# A minibinder at a strand and helix of 1,4-dihydroxy-2-naphthoyl-CoA hydrolase

The starting design was a 90-residue minibinder that rested its first strand and second helix against 1,4-dihydroxy-2-naphthoyl-CoA hydrolase from Cyanobacteriota. Every structure and binding outcome described here was predicted by computation, and none was measured.

Target sequence: MTFAYDRKIHFADTDSAGVVYFARLLSICHEAYEHYLENLGVDLRSFFQNPTMAIPIVHGEIDFFSPLFCGDIIQVYLKPMSLNPKAFEIEYTIEKEDEKVATAKTRHVCINPQTRKTQPLPFYLGFNNSEK

Starting binder sequence: SLPVALVIESDGRIIIEFATDRPPAVIERIARILEEVARTFRPGVEIELERDGNRYRMEANFGPDKTMAELFEILEALAERLVRELLASQ

The binder's first strand paired with a target strand, with backbone hydrogen bonds joining binder Val4, Leu6, Ile8 and the adjoining loop residue Ser10 to target Phe64, Ile62, Gly60 and Val58, respectively. Binder Glu9 added a hydrogen bond to target His59. The binder's second helix covered a largely nonpolar surface that included target Tyr21, Phe22, Ala23, Leu26 and Ile57. This design served as the first lead.

## 1. Glu76Trp

Glu76Trp, in the binder's second helix, was predicted to leave binding about the same. The glutamate had touched target Ala23, and the indole spread onto Tyr21 and Arg24 as well. Elsewhere, binder Pro3 lost contact with target Phe65, and binder Phe72 with target Ser27. These changes may have cancelled out, and the starting design remained the current lead.

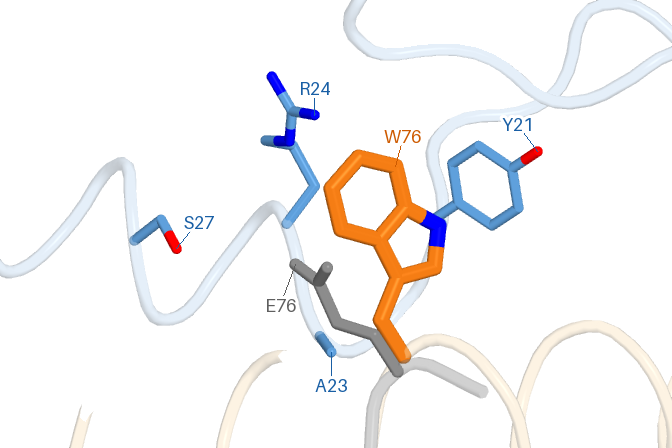
Glu76Trp is shown with the old side chain in gray, the new one in orange, and target Tyr21, Ala23, Arg24 and Ser27 in blue. The close-ups each come from a single predicted structure, whose polar contacts are dashed; the text goes by what most predictions agree on, which may be fewer bonds.

## 2. Leu6Met

With Leu6Met in its first strand, the variant was predicted to bind more tightly, and it became the current lead. Methionine kept the backbone bond to target Ile62 and the contacts with Phe22 and Ile62, but no longer touched Ala23. Binder Ala79 now met target Phe22, while binder Phe72 left target Ser27 and binder Glu80 lost its hydrogen bond to target Tyr21. The flexible side chain may have eased the fit around Phe22, although these mixed changes did not settle the cause.

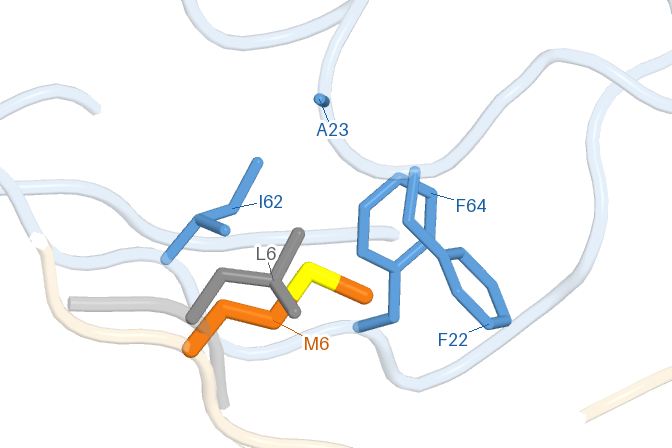
Leu6Met is shown among target Phe22, Ala23, Ile62 and Phe64.

## 3. Glu9Tyr

The first-strand mutation Glu9Tyr was expected to hurt binding greatly and was dropped. Glutamate had lain against target His59 and hydrogen-bonded to it. With tyrosine, the binder could not be placed reliably on the target, so no new contacts could be read. A bulky ring may be a poor substitute for a carboxylate as the histidine's partner.

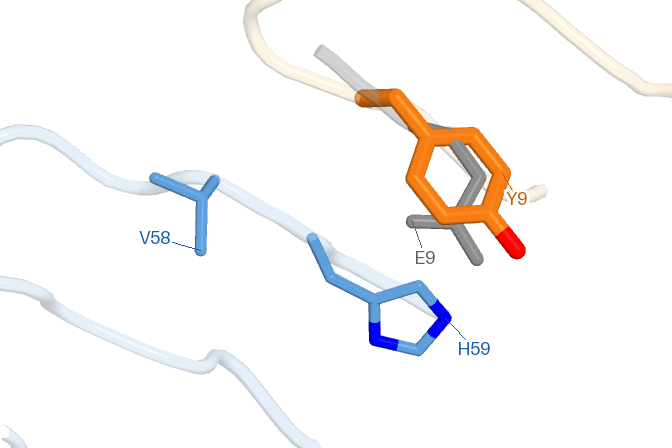
Glu9Tyr is shown beside target Val58 and His59.

## 4. Ala5Arg

Ala5Arg, also in the first strand, was expected to help binding and was carried forward. Alanine had only grazed target Ile62 and Asp63. Arginine rested against Asp63 and formed salt bridges with both Glu61 and Asp63. These acidic residues project from the same face of the target strand, which probably allowed one long, positively charged side chain to serve both.

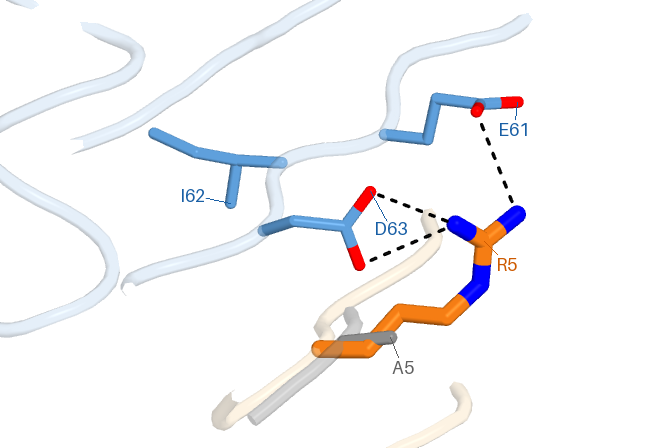
Ala5Arg is shown with target Glu61, Ile62 and Asp63.

## 5. Met68Glu + Glu80Ile

The second-helix pair Met68Glu + Glu80Ile made little difference to predicted binding and was not kept. Binder Glu68 preserved methionine's contact with target Ile57 and added a hydrogen bond to its backbone. Binder Ile80 lay against target Tyr21, as the glutamate had. Binder Arg5, Ile8 and Phe72 also gained contacts with target Glu61, Gly60 and Ile57, respectively. The added contacts brought no net advantage, and the separate effects of the mutations remained unknown.

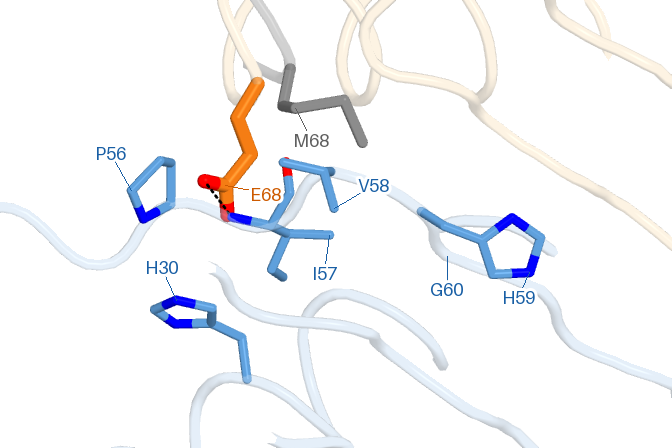
Met68Glu is shown with target His30, Pro56, Ile57, Val58, His59 and Gly60.

## 6. Glu76Ile

The Glu76Ile variant was predicted to bind about as well as the current lead, which stayed in place. In that lead, binder Glu76 touched target Ala23 and formed a salt bridge with Arg24. Isoleucine scarcely reached either, while binder Met6 picked up contact with target Ala23. The bridge seemed to be worth little, as can happen when water competes for both charges.

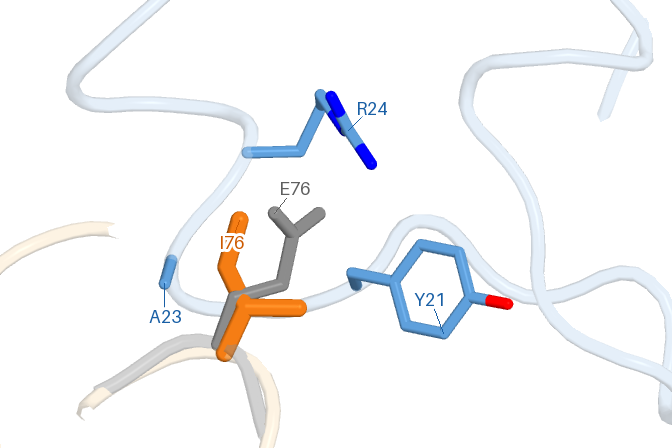
Glu76Ile is shown near target Tyr21, Ala23 and Arg24.

## 7. Arg5Val

For Arg5Val, the prediction was much weaker binding, so arginine stayed. Valine gave up the salt bridges to target Glu61 and Asp63 and made only glancing contact with Ile62 and Asp63, much like the original alanine. Valine generally suits a strand, but that preference apparently could not replace reach and charge.

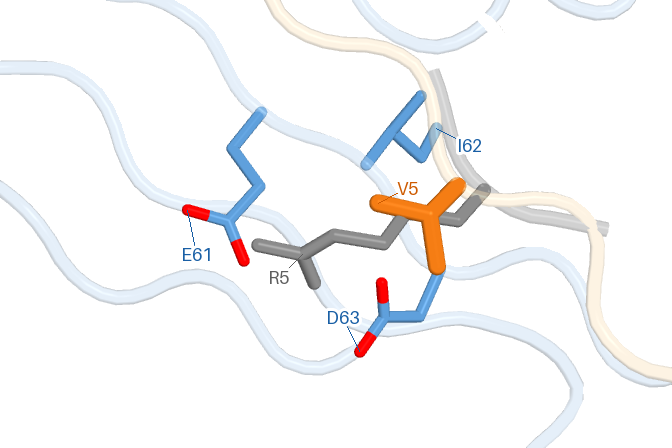
Arg5Val is shown opposite target Glu61, Ile62 and Asp63.

## 8. Leu87Arg

Leu87Arg, near the end of the binder's second helix, gave a variant predicted to bind more tightly. Leucine had only brushed target Ala17, whereas arginine formed a salt bridge with Asp15 in a target loop. A nearly idle position thus seemed to become a useful anchor at the rim of the interface. The mutation joined Leu6Met and Ala5Arg in the current lead.

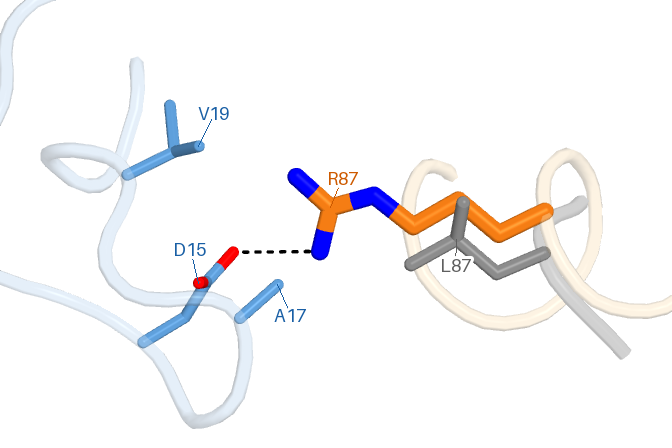
Leu87Arg is shown with target Asp15, Ala17 and Val19.

## 9. Ser10Phe

In the loop after the binder's first strand, Ser10Phe was expected to hurt binding and was set aside. Both residues touched target Val58 and paired with it through the main chain, but only serine made a further hydrogen bond to its backbone. The small hydroxyl probably secured the end of the strand pairing in a way that a phenyl ring could not.

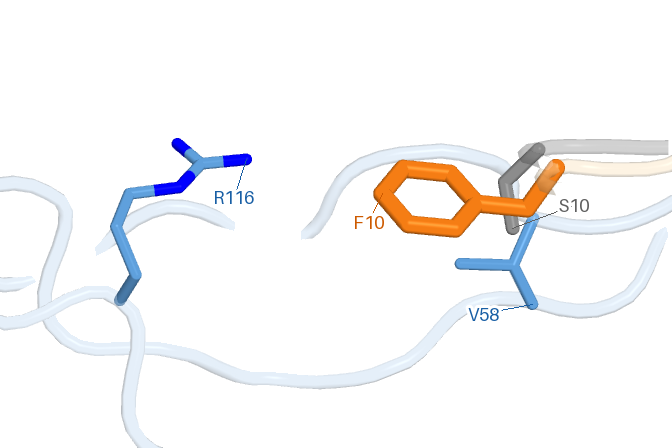
Ser10Phe is shown with target Val58 and Arg116.

## 10. Glu76Leu

Glu76Leu was expected neither to help nor to hurt appreciably, and the current lead was unchanged. Leucine kept the contact with target Ala23 and gave up the salt bridge to Arg24. Together with the tryptophan and isoleucine variants, this suggested that the interface depended little on the side chain at this helix position.

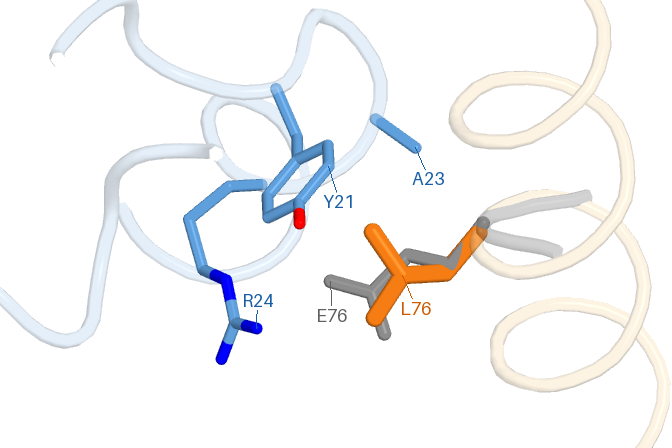
Glu76Leu is shown beside target Tyr21, Ala23 and Arg24.

## 11. Ile8Asn + Met68Trp

The variant combining Ile8Asn + Met68Trp was predicted to bind far more weakly and was discarded. In the binder's strand, Asn8 kept the backbone bond to target Gly60. In its helix, Trp68 still touched target Ile57 and also reached Gly60. Binder Ser10, however, lost its additional hydrogen bond to the backbone of target Val58. Lost hydrophobic character at position 8 or crowding by the indole could have been responsible, and this variant could not distinguish them.

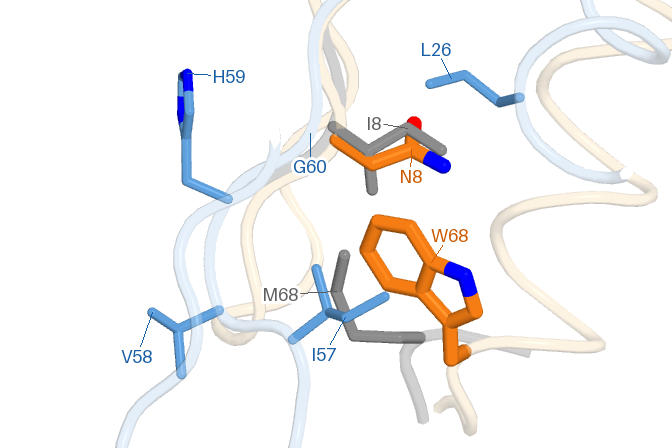
Ile8Asn + Met68Trp is shown with target Leu26, Ile57, Val58, His59 and Gly60.

## 12. Ile8Lys

Ile8Lys alone was expected to hurt binding severely, and isoleucine was retained. Binder Ile8 had been backbone-bonded to target Gly60, but the lysine variant yielded no dependable arrangement of the complex. Since lysine can offer the same backbone groups, the side chain was the likely problem. A nonpolar residue here may support the binder's fold or the strand's seating, which would also fit the variant containing Asn8.

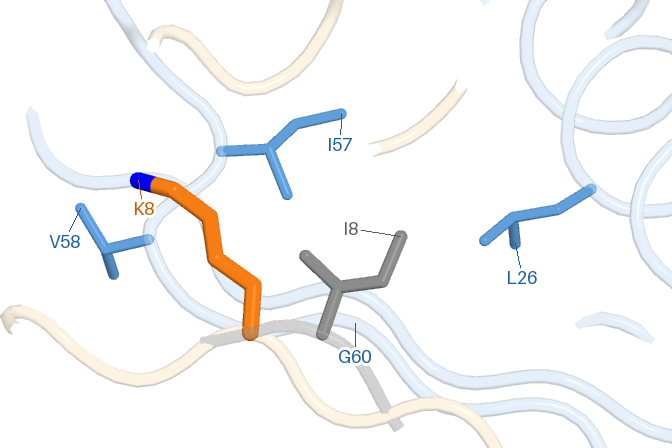
Ile8Lys is shown among target Leu26, Ile57, Val58 and Gly60.

## 13. Glu9Leu

With Glu9Leu, the binder was predicted to bind much more weakly, and the mutation was not adopted. Leucine still lay against target His59 but could not hydrogen-bond to it, and binder Ser10 lost its extra bond to the backbone of target Val58. Read alongside Glu9Tyr, this implied that covering the histidine was insufficient and that the carboxylate's polar interaction mattered.

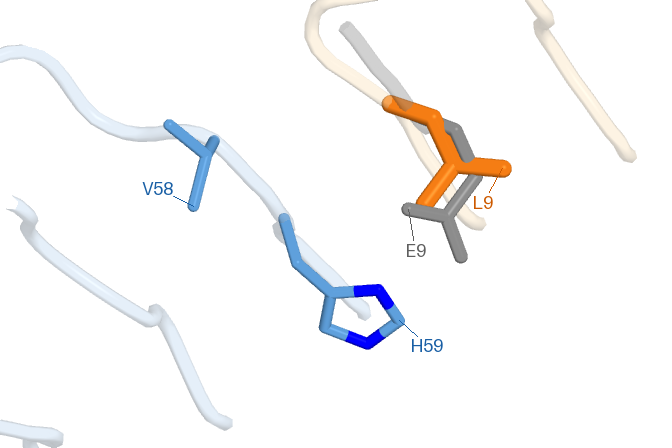
Glu9Leu is shown next to target Val58 and His59.

## 14. Arg5Asn

Arg5Asn was expected to hurt binding, so the current lead kept its arginine. Asparagine still touched target Asp63 and replaced the salt bridges to Glu61 and Asp63 with hydrogen bonds, while binder Val7 gained contact with target Glu61. The neutral amide apparently recovered only part of what the positive charge had supplied, consistent with the larger predicted penalty for nonpolar valine.

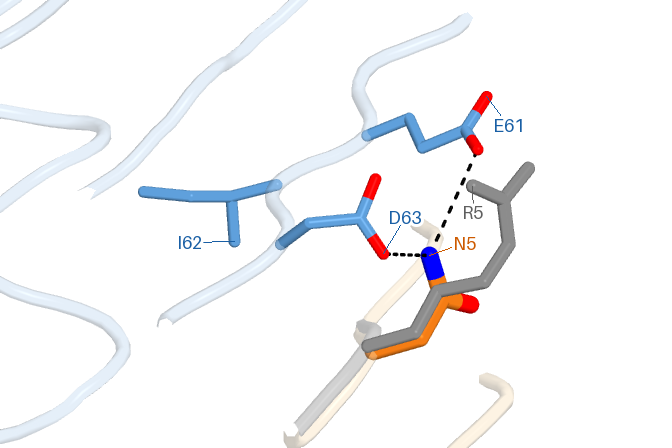
Arg5Asn is shown alongside target Glu61, Ile62 and Asp63.

## 15. Val7Asn

Val7Asn, in the middle of the binder's first strand, led to far weaker predicted binding and was rejected. Neither side chain had more than marginal contact with target His59, Gly60 and Glu61, yet binder Arg5 lost its salt bridge to target Glu61. Direct contacts at position 7 did not explain the result. Asparagine favors strand geometry less than valine does, and it may have unsettled the segment that positioned Arg5.

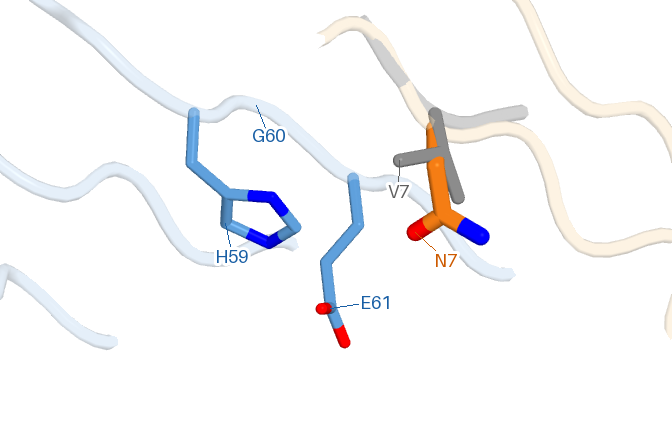
Val7Asn is shown with target His59, Gly60 and Glu61.

## 16. Val4Met + Met6Leu

Together, the first-strand mutations Val4Met + Met6Leu were expected to help binding, and the variant became the current lead. Binder Met4, like valine, touched target Phe22 and was backbone-bonded to Phe64. The restored binder Leu6 kept the backbone bond to target Ile62 and the contacts that methionine had by then with Phe22, Ala23 and Ile62, and it also reached Phe64. Because the opposite change at position 6 had been favored earlier, the two neighbors may have filled this nonpolar patch jointly. Neither mutation could be credited alone.

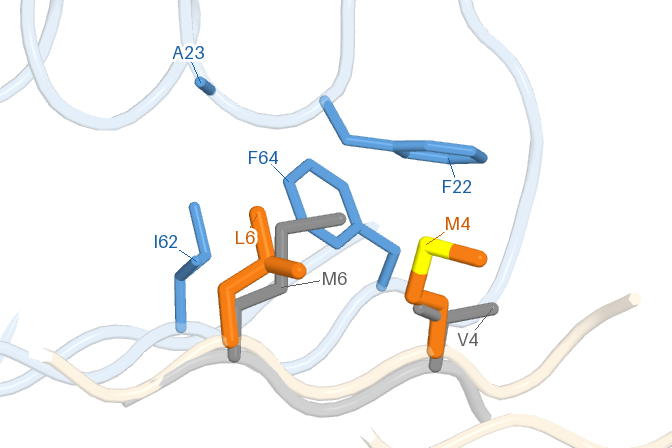
Val4Met + Met6Leu is shown against target Phe22, Ala23, Ile62 and Phe64.

## 17. Leu75Gln

The second-helix variant Leu75Gln was predicted to bind more weakly and was not carried forward. Leucine had only skimmed target Leu26, whereas glutamine touched Ala23 and hydrogen-bonded to its backbone. Binder Met68 and Ala79 gained contacts with target Val58 and Phe22, respectively, and binder Glu76 gained a hydrogen bond to target Ser27. These additions did not account for the decline, which may have reflected the cost of placing an amide in nonpolar surroundings.

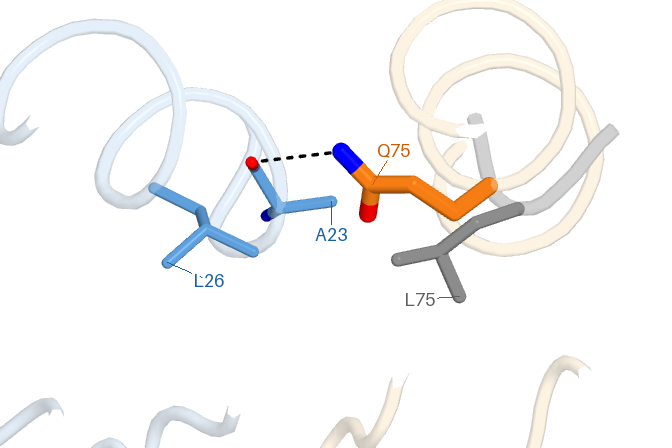
Leu75Gln is shown near target Ala23 and Leu26.

## The final design

The best design was variant 16, which was predicted to bind far more tightly than the start and had a confidently modelled interface. It differed from the start by Val4Met + Ala5Arg + Leu87Arg, position 6 having returned to leucine. In this complex, binder Leu2 also lay against target Phe22, Phe64 and Ser66.

Final binder sequence: SLPMRLVIESDGRIIIEFATDRPPAVIERIARILEEVARTFRPGVEIELERDGNRYRMEANFGPDKTMAELFEILEALAERLVRELRASQ

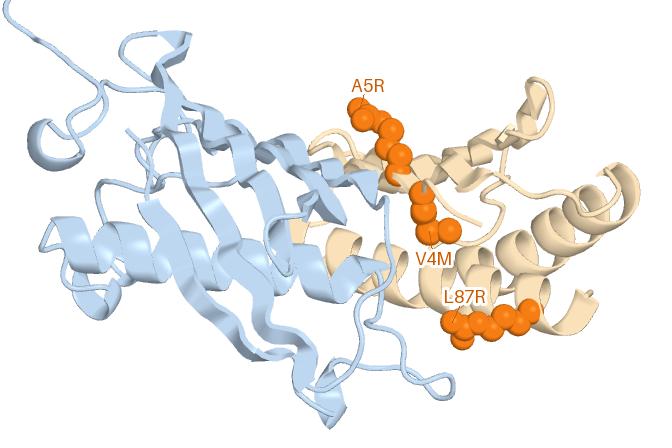
The whole final complex is shown with the target in pale blue, the binder in pale orange, and the side chains that differ from the start as orange spheres.

## What this target wants from a binder

The predictions favored a binder strand paired with target Val58 through Phe64, with side chains matched to the surfaces on either side. Binder positions 4 and 6 suited nonpolar residues against target Phe22, with Met4 and Leu6 the best combination tried. Arginine was favored at position 5, facing target Glu61 and Asp63, and at helix position 87, facing target Asp15. Glutamate at position 9 and serine at position 10 were preferred as hydrogen-bond partners for target His59 and the backbone of Val58.

The predictions argued against removing the charge at position 5 or replacing Glu9 or Ser10 with hydrophobic or aromatic residues. They also disfavored polar or charged replacements for binder Val7, Ile8 and Leu75, although those side chains had little direct contact with the target. Position 76 tolerated every replacement tried, and positions 68 and 80 tolerated one joint change. Extra contacts alone were a poor guide: the favored designs preserved the strand pairing, fitted the nonpolar patch and met the target's acidic residues with positive charge.